# Fitting a nanobody to an Aeromonas head decoration protein

This site on the head decoration protein from Aeromonas poses a mixed chemical problem. Its strands and loops set greasy side chains beside amides and charges, so a nanobody must cover nonpolar surface without leaving buried polar groups unpaired.

Target sequence: MKLGTQQKTRTDVMQYCIDGQFAVKTIELPSALTADLKAGDCIDPATGALLTGTATEVAVVADLTLKGSKTVIVFNKHVILFKNSLTAASGAGVTKAIELIEADPFIQFSK

Starting nanobody: DVQLQASGGGSVQAGGSLRLSCVASQNLSDNYYWGWYRQVPGSQRERVALIVKDHAEYAGSVEGRFTISRDNAKNSIYLQMNNLKPEDSAVYYCRASYYNNYWGQGTQVTVSS

Computed backbone of the complex, before any changes:
Amino acid sequence: MKLGTQQKTRTDVMQYCIDGQFAVKTIELPSALTADLKAGDCIDPATGALLTGTATEVAVVADLTLKGSKTVIVFNKHVILFKNSLTAASGAGVTKAIELIEADPFIQFSK
Amino acid sequence: DVQLQASGGGSVQAGGSLRLSCVASQNLSDNYYWGWYRQVPGSQRERVALIVKDHAEYAGSVEGRFTISRDNAKNSIYLQMNNLKPEDSAVYYCRASYYNNYWGQGTQVTVSS
């Protein structure tokens, strides 16, 4: 969990969005979260699990989501994100998340 | 400062075609999102098509009929509009956006039945 005064929010992760109505979406999980997720967490969209280096898909959490929730708000498309704001299960998970996002033409990282 | 100039609007009968053009006053990087938007008086602008690099996306109402394309050498984007319908009548605006927004002046498209 973030330590001290973290409060990382959507705008700590998203620098800019082209059209606000497309910036985020809600995903439904097959099971309730077993831990809190915060803005910038990179997850497997099928399960809500924090990303590992072997992942094939990624979603980036947009808003704090408490343990027990079955829905998560994630960034969708046409957004520009801060690369240094991303977190995952491990450094390899962050590296994989960045790789997957860079392959998505509709999401970009800030310069 | 970047200026966008949209052109190619006009009147056409239903089933017809038009091609809209939008040229930027200077080169914009590949990271820019280019789009065509349209507006009918009294309504909000709606996005019709968007292109970034080589990837295009369309509103469901125009998919299969409209094609957005980009010519980087001419600092231009285009919207090929086929099988036009009366509900496509609107003022069409081009947009280029990355950390800022540039909008063209609108070009009127009128489709008569």
């Amino acid at each position: 969990m973030k330590l001290g005064t973290q409060q990382k929010t959507r705008t700590d992760v998203m620098q800019y969005c082209i059209d606000g109505q497309f910036a985020v979406k809600t995903i439904e999980l097959p099971s309730a979260l077993t831990a809190d997720l915060k803005a910038g967490d990179c997850i497997d969209p099928a399960t809500g699990a924090l990303l590992t280096g072997t992942a094939t898909e990624v979603a980036v959490v947009a808003d704090l989501t408490l343990k027990g929730s079955k829905t998560v708000i994630v960034f969708n498309k046409h957004v520009i994100l801060f690369k240094n704001s991303l977190t995952a299960a491990s450094g390899a998970g962050v590296t994989k998340a960045i790789e997957l996002i860079e392959a998505d033409p509709f999401i970009q990282f800030s310069k | 400062d970047v200026q966008l100039q949209a052109s190619g609007g006009g009147s056409v009968q239903a089933g017809g075609s038009l091609r809209l053009s939008c040229v930027a006053s200077q080169n914009l990087s590949d990271n820019y999102y280019w789009g065509w938007y349209r507006q009918v008086p009294g309504s909000q602008r709606e996005r019709v098509a968007l292109i970034v690099k080589d990837h295009a996306e369309y509103a469901g109402s125009v998919e299969g009929r409209f094609t957005i394309s980009r010519d980087n050498a001419k600092n231009s984007i285009y919207l090929q509009m086929n099988n036009l319908k009366p509900e496509d009548s609107a003022v069409y605006y081009c947009r280029a956006s990355y950390y800022n927004n540039y909008w063209g002046q609108g070009t009127q498209v009128t489709v008569s039945s």

Every structure here, and every verdict on whether binding rises, falls or holds, is computed rather than measured. Numbering is sequential along each chain, not by an antibody scheme. Changes are always to the binder, and each round starts from the running best.

## Round 1

Problem: Would H55G/Y99L be preferred over the running best, so far the starting design, for engaging the target?

Solution: Yes, it is predicted to bind better. In CDR2, Gly55 gives up most of histidine's packing on target Pro105 and Phe106. In CDR3, Leu99 loses tyrosine's hydrogen bonds to target Gln15 and the Lys111 backbone, but still packs on Gln15 and Ile80 and adds Tyr16. Neither change can be credited alone, and both carry forward.

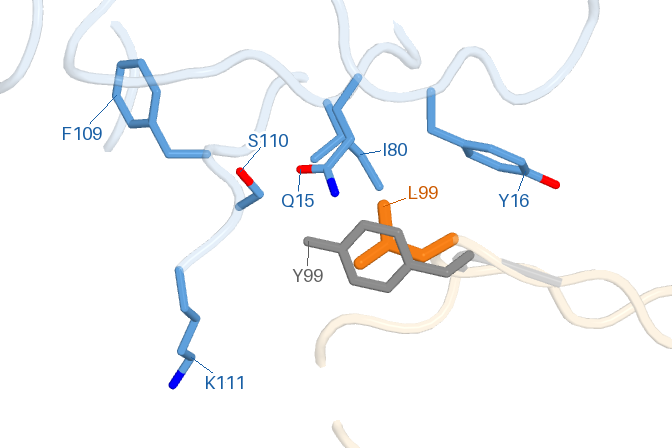
Y99L near target Gln15, Tyr16 and Ile80, with the old side chain gray, the new one orange and target residues blue. Throughout, dashed lines are the polar contacts of just the one model drawn; the text follows the consensus of the predictions, so the two can differ.

## Round 2

Problem: N31Y/V52A and the running best bind about equally. True or false?

Solution: False; the variant is predicted to bind worse. Tyr31 in CDR1 keeps the backbone hydrogen bond to target Gln108 and reaches Lys111. Ala52 in CDR2 still touches target Pro105 and Phe106, though with less nonpolar surface than valine. Binder Tyr33 loses its packing on target His78 and Ile80, which may contribute.

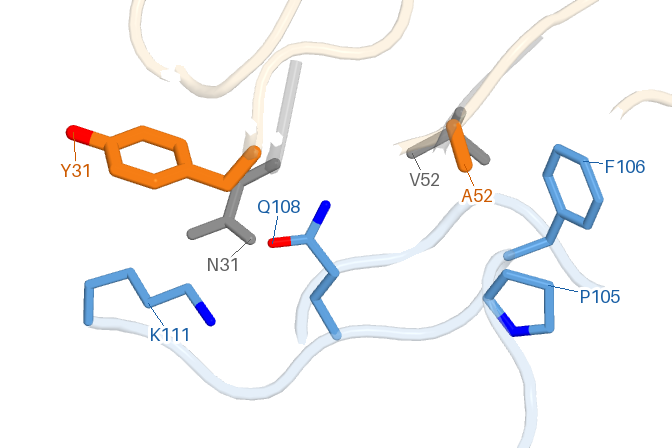
V52A and N31Y with target Pro105, Phe106, Gln108 and Lys111.

## Round 3

Problem: Does L50Y/Y98W weaken binding?

Solution: Yes, in the model it does. Tyr50 in CDR2 adds a hydrogen bond to target His78 and packing on Phe106. Trp98 in CDR3 stays on target Ile80, reaches Ser110 and hydrogen-bonds to Gln108. However, binder Tyr37 stops packing on target Asp19, and binder Asn100 loses its backbone bond to target Tyr16. The larger rings may unsettle neighboring contacts.

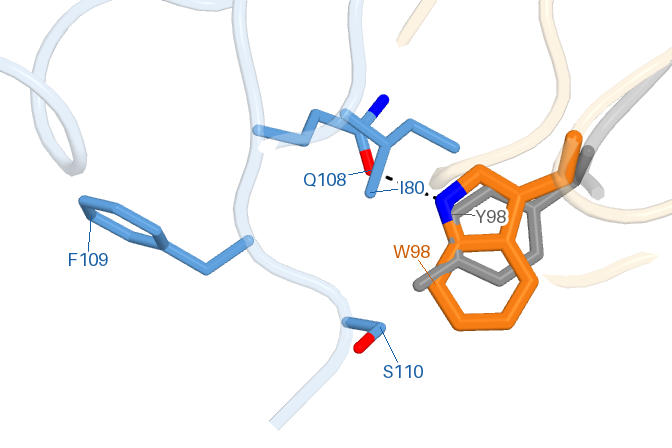
Y98W beside target Ile80, Gln108 and Ser110.

## Round 4

Problem: Should V52A/L99Y go into affinity maturation?

Solution: No; predicted binding falls sharply. The changes trim binder Val52, which rests on target Pro105 and Phe106, and restore tyrosine beside target Gln15, Tyr16 and Ile80. No reliable complex emerges, so contacts cannot explain the loss. V52A has now appeared in both this setback and round 2, making it a suspect.

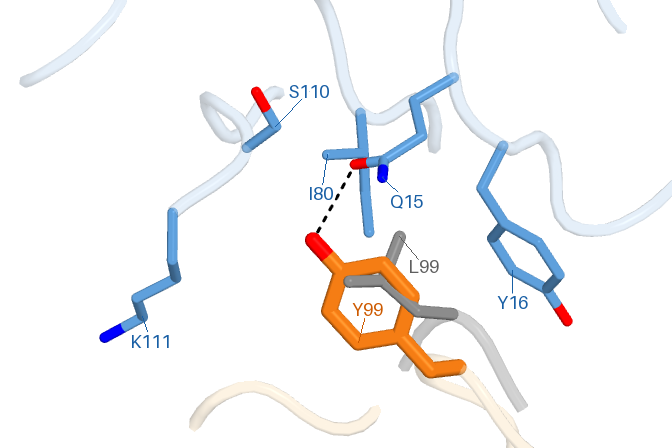
L99Y near target Gln15, Tyr16 and Ile80.

## Round 5

Problem: Is binding worse or better with S97E/Y98R?

Solution: Worse, by prediction. Glu97 in CDR3 keeps serine's hydrogen bond to target Tyr16 and adds packing on Tyr16 and Ile18. Arg98 bonds to target Gln108 and the Phe109 backbone but abandons Ile80. Binder Tyr33 also loses contacts with target Ile80, Phe106 and Gln108. Charged side chains may suit this partly greasy surface poorly.

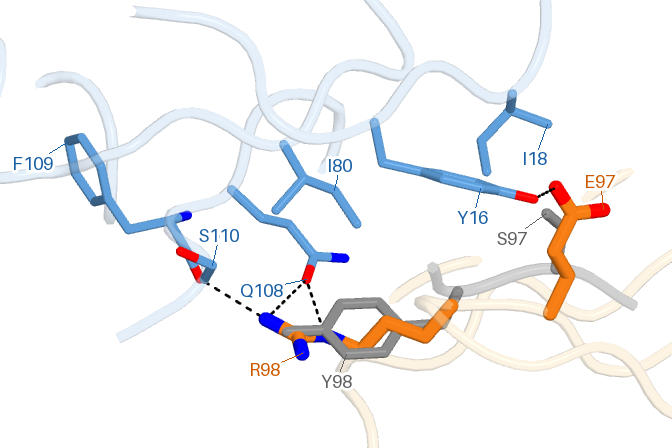
Y98R and S97E with target Tyr16, Ile18, Ile80, Gln108 and Phe109.

## Round 6

Problem: Would Y33Q/D54V/S97H be preferred over the running best?

Solution: No, the running best is predicted to bind far better. In it, Tyr33 of CDR1 packs on target Ile18, His78, Ile80, Phe106 and Gln108, and hydrogen-bonds to Gln108 and the Phe106 backbone. Glutamine probably cannot replace that broad ring. Binder Asp54 only grazes target Pro105, while Ser97 bonds to target Tyr16. The variant's placement is too uncertain to apportion blame.

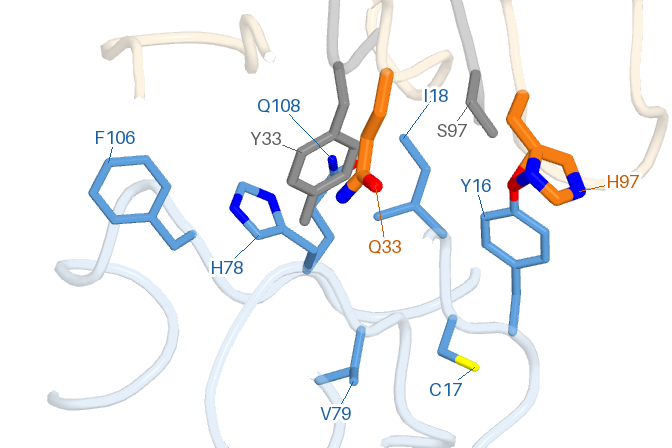
Y33Q and S97H amid target Tyr16, Ile18, His78, Phe106 and Gln108.

## Round 7

Problem: A56G/Y98W/L99P and the running best bind about equally. True or false?

Solution: False; modelled binding is worse. Binder position 56 in CDR2 hardly meets target Phe106 either way. Trp98 packs on target Tyr16, Ile80 and Ser110 and bonds to Gln15, but Pro99 makes no lasting contact where leucine did. Binder Asn100 loses its backbone bond to target Tyr16, perhaps because proline constrains the loop.

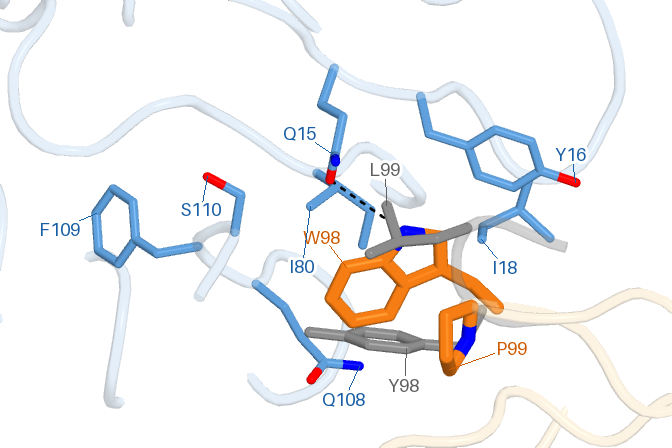
Y98W and L99P near target Gln15, Tyr16, Ile80 and Ser110.

## Round 8

Problem: Does N31R/R95T weaken binding?

Solution: Yes, it is expected to. Arg31 keeps the backbone bond to target Gln108 and adds one to the Phe109 backbone. In CDR3, Thr95 loses arginine's salt bridge to target Asp19, along with its packing and backbone bond at Ile18. Threonine is probably too short to reach them. Binder Tyr37 also loses its bond to target Asp19.

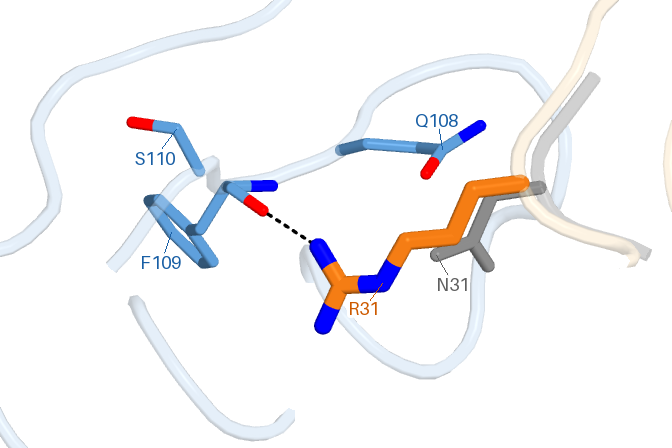
N31R beside target Gln108, Phe109 and Ser110.

## Round 9

Problem: Should G55S/E57P go into affinity maturation?

Solution: No; it is predicted to undermine binding severely. Binder Gly55 contributes little contact, but Glu57 in CDR2 forms a salt bridge with target Lys77, bonds to His78 and packs on Phe106. Proline offers no charge and restricts the backbone. That is a plausible cause, though the variant gives no trustworthy structure to check.

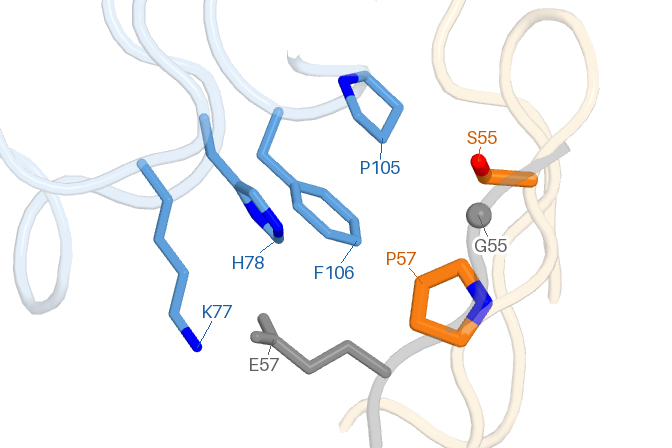
E57P and G55S near target Lys77, His78, Pro105 and Phe106.

## Round 10

Problem: Is binding worse or better with N31Q/G55L?

Solution: Neither; predicted binding is about unchanged. Gln31 preserves the backbone bond to target Gln108, which needs no particular side chain. Leu55 adds packing on target Pro105 and Phe106 without evident benefit, suggesting that this position tolerates bulk without needing it. The running best stays.

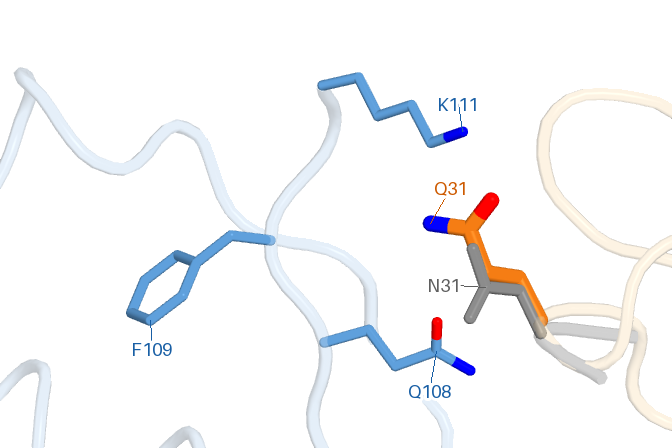
N31Q beside target Gln108, Phe109 and Lys111.

## Round 11

Problem: Would Y33H/R95D be preferred over the running best?

Solution: No, it is computed to bind much worse, with no dependable arrangement on the target. Histidine is smaller than binder Tyr33 and lacks its hydroxyl. Asp95 puts a negative charge where arginine paired with target Asp19. Lost packing and charge repulsion could both contribute.

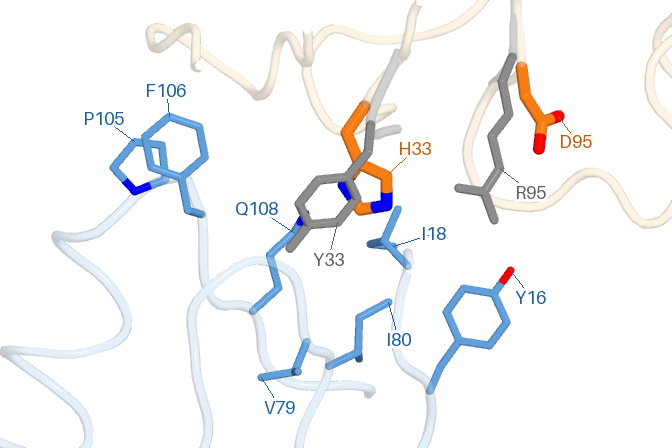
Y33H and R95D, laid onto the earlier design's pose, near target Ile18, Ile80, Phe106 and Gln108.

## Round 12

Problem: D30N/L99Y and the running best bind about equally. True or false?

Solution: False; the variant is predicted to bind better. Binder position 30 in CDR1 makes no steady contact before or after. Tyr99 keeps leucine's packing on target Gln15, Tyr16 and Ile80 and adds a hydrogen bond to Gln15. Binder Lys53 now packs on target Gln108. Both changes carry forward. L99Y fared very differently alongside V52A, so its partner change evidently matters.

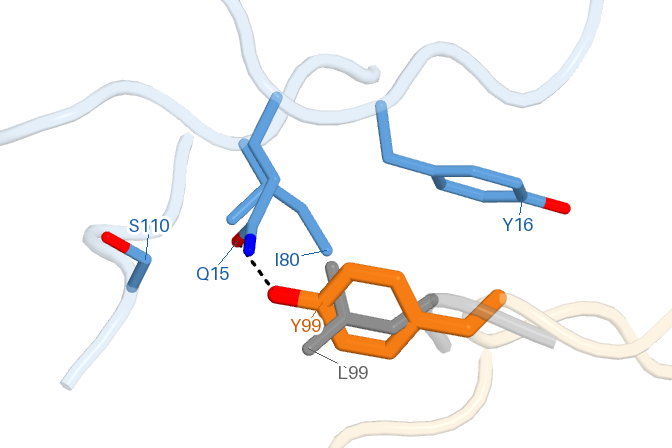
L99Y with target Gln15, Tyr16, Ile80 and Ser110.

## Round 13

Problem: Does Y33N/S97M weaken binding?

Solution: Yes, greatly, according to the prediction. Asparagine is too small to cover target Ile18, His78, Phe106 and Gln108 as binder Tyr33 does. Methionine lacks the hydroxyl with which binder Ser97 bonds to target Tyr16. Either could matter, but no convincing complex is obtained.

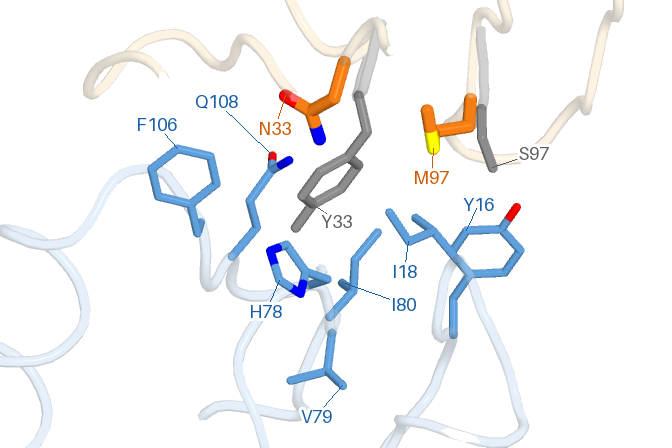
Y33N and S97M, laid onto the earlier design's pose, near target Tyr16, Ile18, His78 and Phe106.

## Round 14

Problem: Should N31S/N100D go into affinity maturation?

Solution: No; modelled binding drops steeply. Ser31 keeps asparagine's hydrogen bonds to target Gln108 but loses its packing there. Binder position 100 in CDR3 only brushes target Tyr16 in either form. Binder Tyr33 loses a bond to the target Val79 backbone, and Ser97 stops packing on target Ile18. These modest shifts do not explain so large a drop.

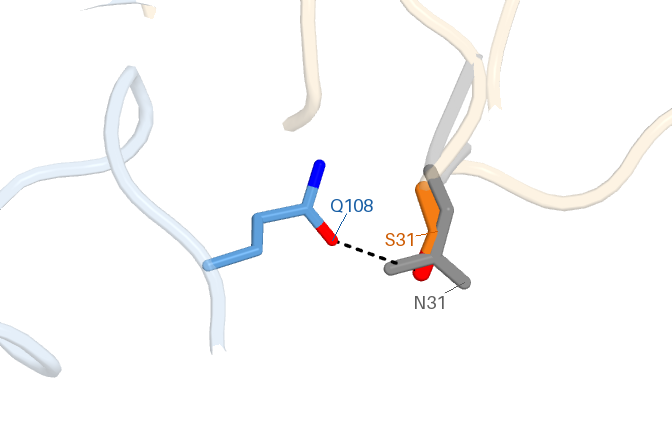
N31S beside target Gln108.

## Round 15

Problem: Is binding worse or better with A56K/E57D/S97N?

Solution: Better, as modelled. Lys56 scarcely touches target Phe106. Asp57 keeps glutamate's contacts with target His78 and Phe106 and restores the salt bridge to Lys77, which had lapsed. Asn97 retains the bond to target Tyr16, packs on Tyr16 and Ile18, and adds a bond to the Ile18 backbone. Short polar side chains seem to fit here, even though binder Arg47 loses its salt bridge to target Asp19 and sits near the like-charged Lys77. All three changes carry forward, with the credit undivided.

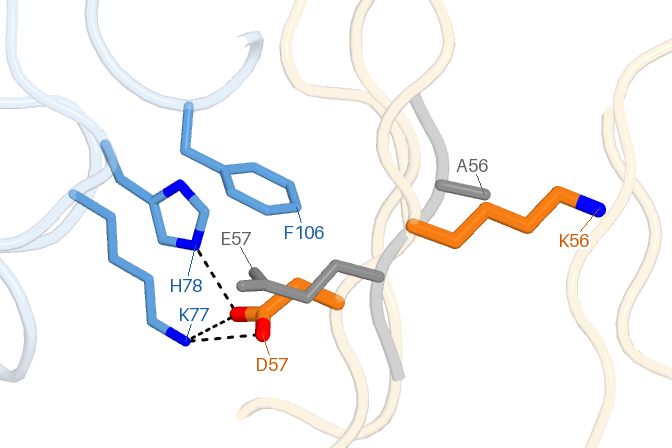
E57D and A56K near target Lys77, His78 and Phe106.

## Round 16

Problem: Would Y33N/N97E/N101S be preferred over the running best?

Solution: No, its predicted binding is far weaker, and its position on the target is unresolved. The binder again loses the Tyr33 ring. Glu97 also lacks the amide donor that probably links asparagine to the target Ile18 backbone. Binder Asn101 in CDR3 barely meets target Tyr16, making it a less likely cause.

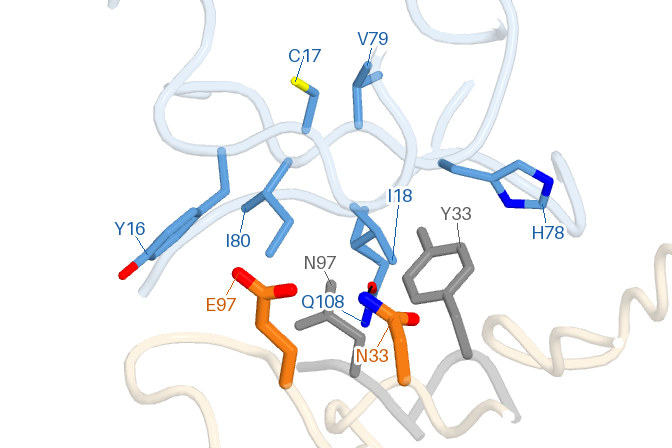
Y33N and N97E amid target Tyr16, Ile18, His78 and Gln108.

## Round 17

Problem: N31S/R95Q and the running best bind about equally. True or false?

Solution: False; the variant is predicted to bind far worse. Binder Asn31 packs on and bonds to target Gln108, while Arg95 now contributes only a bond to the target Ile18 backbone. Serine offers less surface, and glutamine less reach and no charge. Without a credible complex, these remain possible explanations.

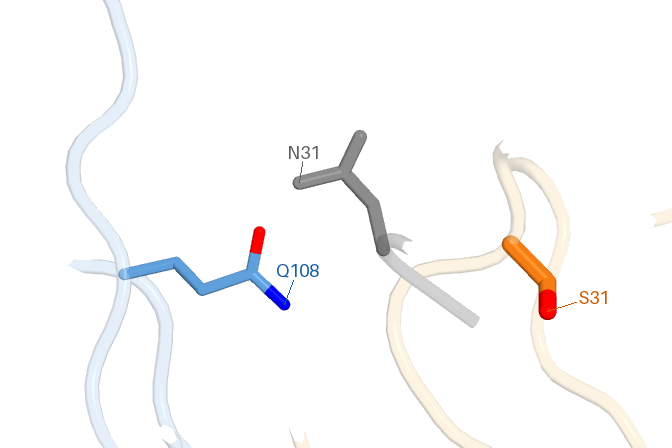
N31S, laid onto the earlier design's pose, beside target Gln108.

## Round 18

Problem: Does N31S/V52I weaken binding?

Solution: Yes, the computed loss is large. Isoleucine adds a carbon where binder Val52 rests on target Phe106, and might crowd it. Yet N31S, beside target Gln108, has accompanied a steep fall on every appearance and could be responsible. No reliable structure distinguishes the two.

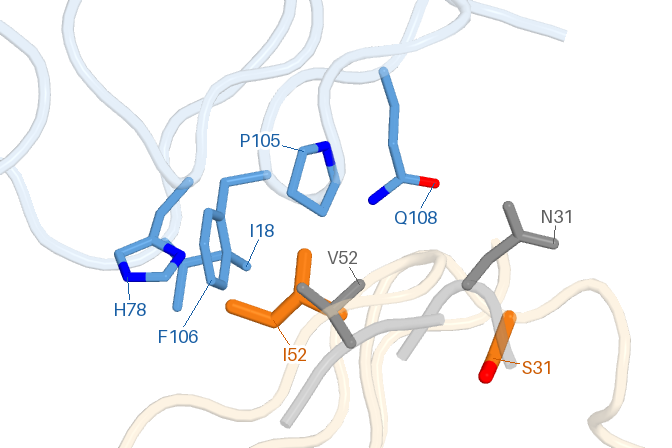
V52I and N31S near target His78, Pro105, Phe106 and Gln108.

## Round 19

Problem: Should V52T/K56W/R95V go into affinity maturation?

Solution: No; it is expected to undermine binding badly. Thr52 brings a hydroxyl to a nonpolar contact with target Phe106, and Trp56 adds bulk nearby. Val95 has no side-chain donor for the target Ile18 backbone. The variant cannot be placed with confidence, so the cause stays open.

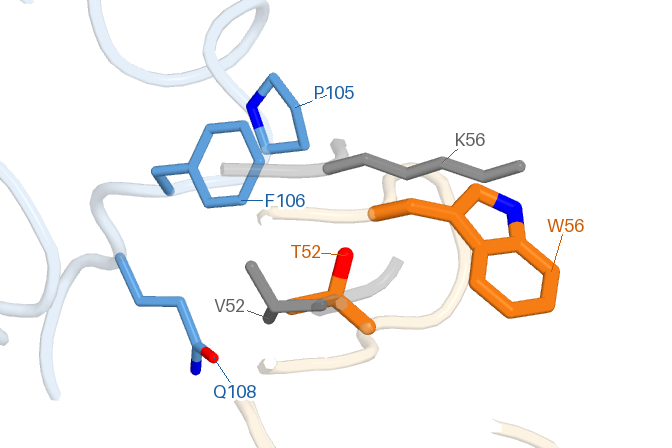
V52T and K56W near target Pro105, Phe106 and Gln108.

## The resulting design

The overall best is the round 15 design, with a confidently modelled interface and predicted binding far better than the start. It carries D30N/H55G/A56K/E57D/S97N, with the binder's original Tyr99 restored.

Final sequence: DVQLQASGGGSVQAGGSLRLSCVASQNLSNNYYWGWYRQVPGSQRERVALIVKDGKDYAGSVEGRFTISRDNAKNSIYLQMNNLKPEDSAVYYCRANYYNNYWGQGTQVTVSS

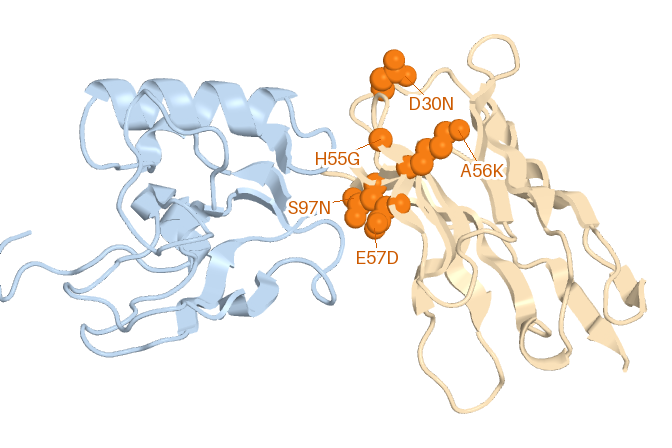
The whole final complex, with the target pale blue, the binder pale orange and side chains that differ from the start as orange spheres.

## What this target wants

The predictions favor a large aromatic residue with a hydroxyl at the center: binder Tyr33, spanning target Ile18, His78, Phe106 and Gln108. Binder Leu50 and Val52 supply compact nonpolar packing on target His78 and Phe106, while Tyr98 and Tyr99 cover target Ile80, with Tyr99 also reaching Gln15 and Tyr16. Leucine is workable at binder position 99.

Around that core, they favor well-placed polar groups. Binder Asn31 meets target Gln108, and the acidic Asp57 pairs with target Lys77 and His78. Binder Arg95 and Asn97 bond to the target Ile18 backbone, and framework Tyr37 bonds to target Asp19.

The predictions disfavor variants that shrink binder Tyr33, replace Arg95 or Val52, or introduce Ser31, Glu97, Trp98, or proline at 57 or 99. Every round combined changes, so these preferences are inferred from patterns, and none is established for a single change.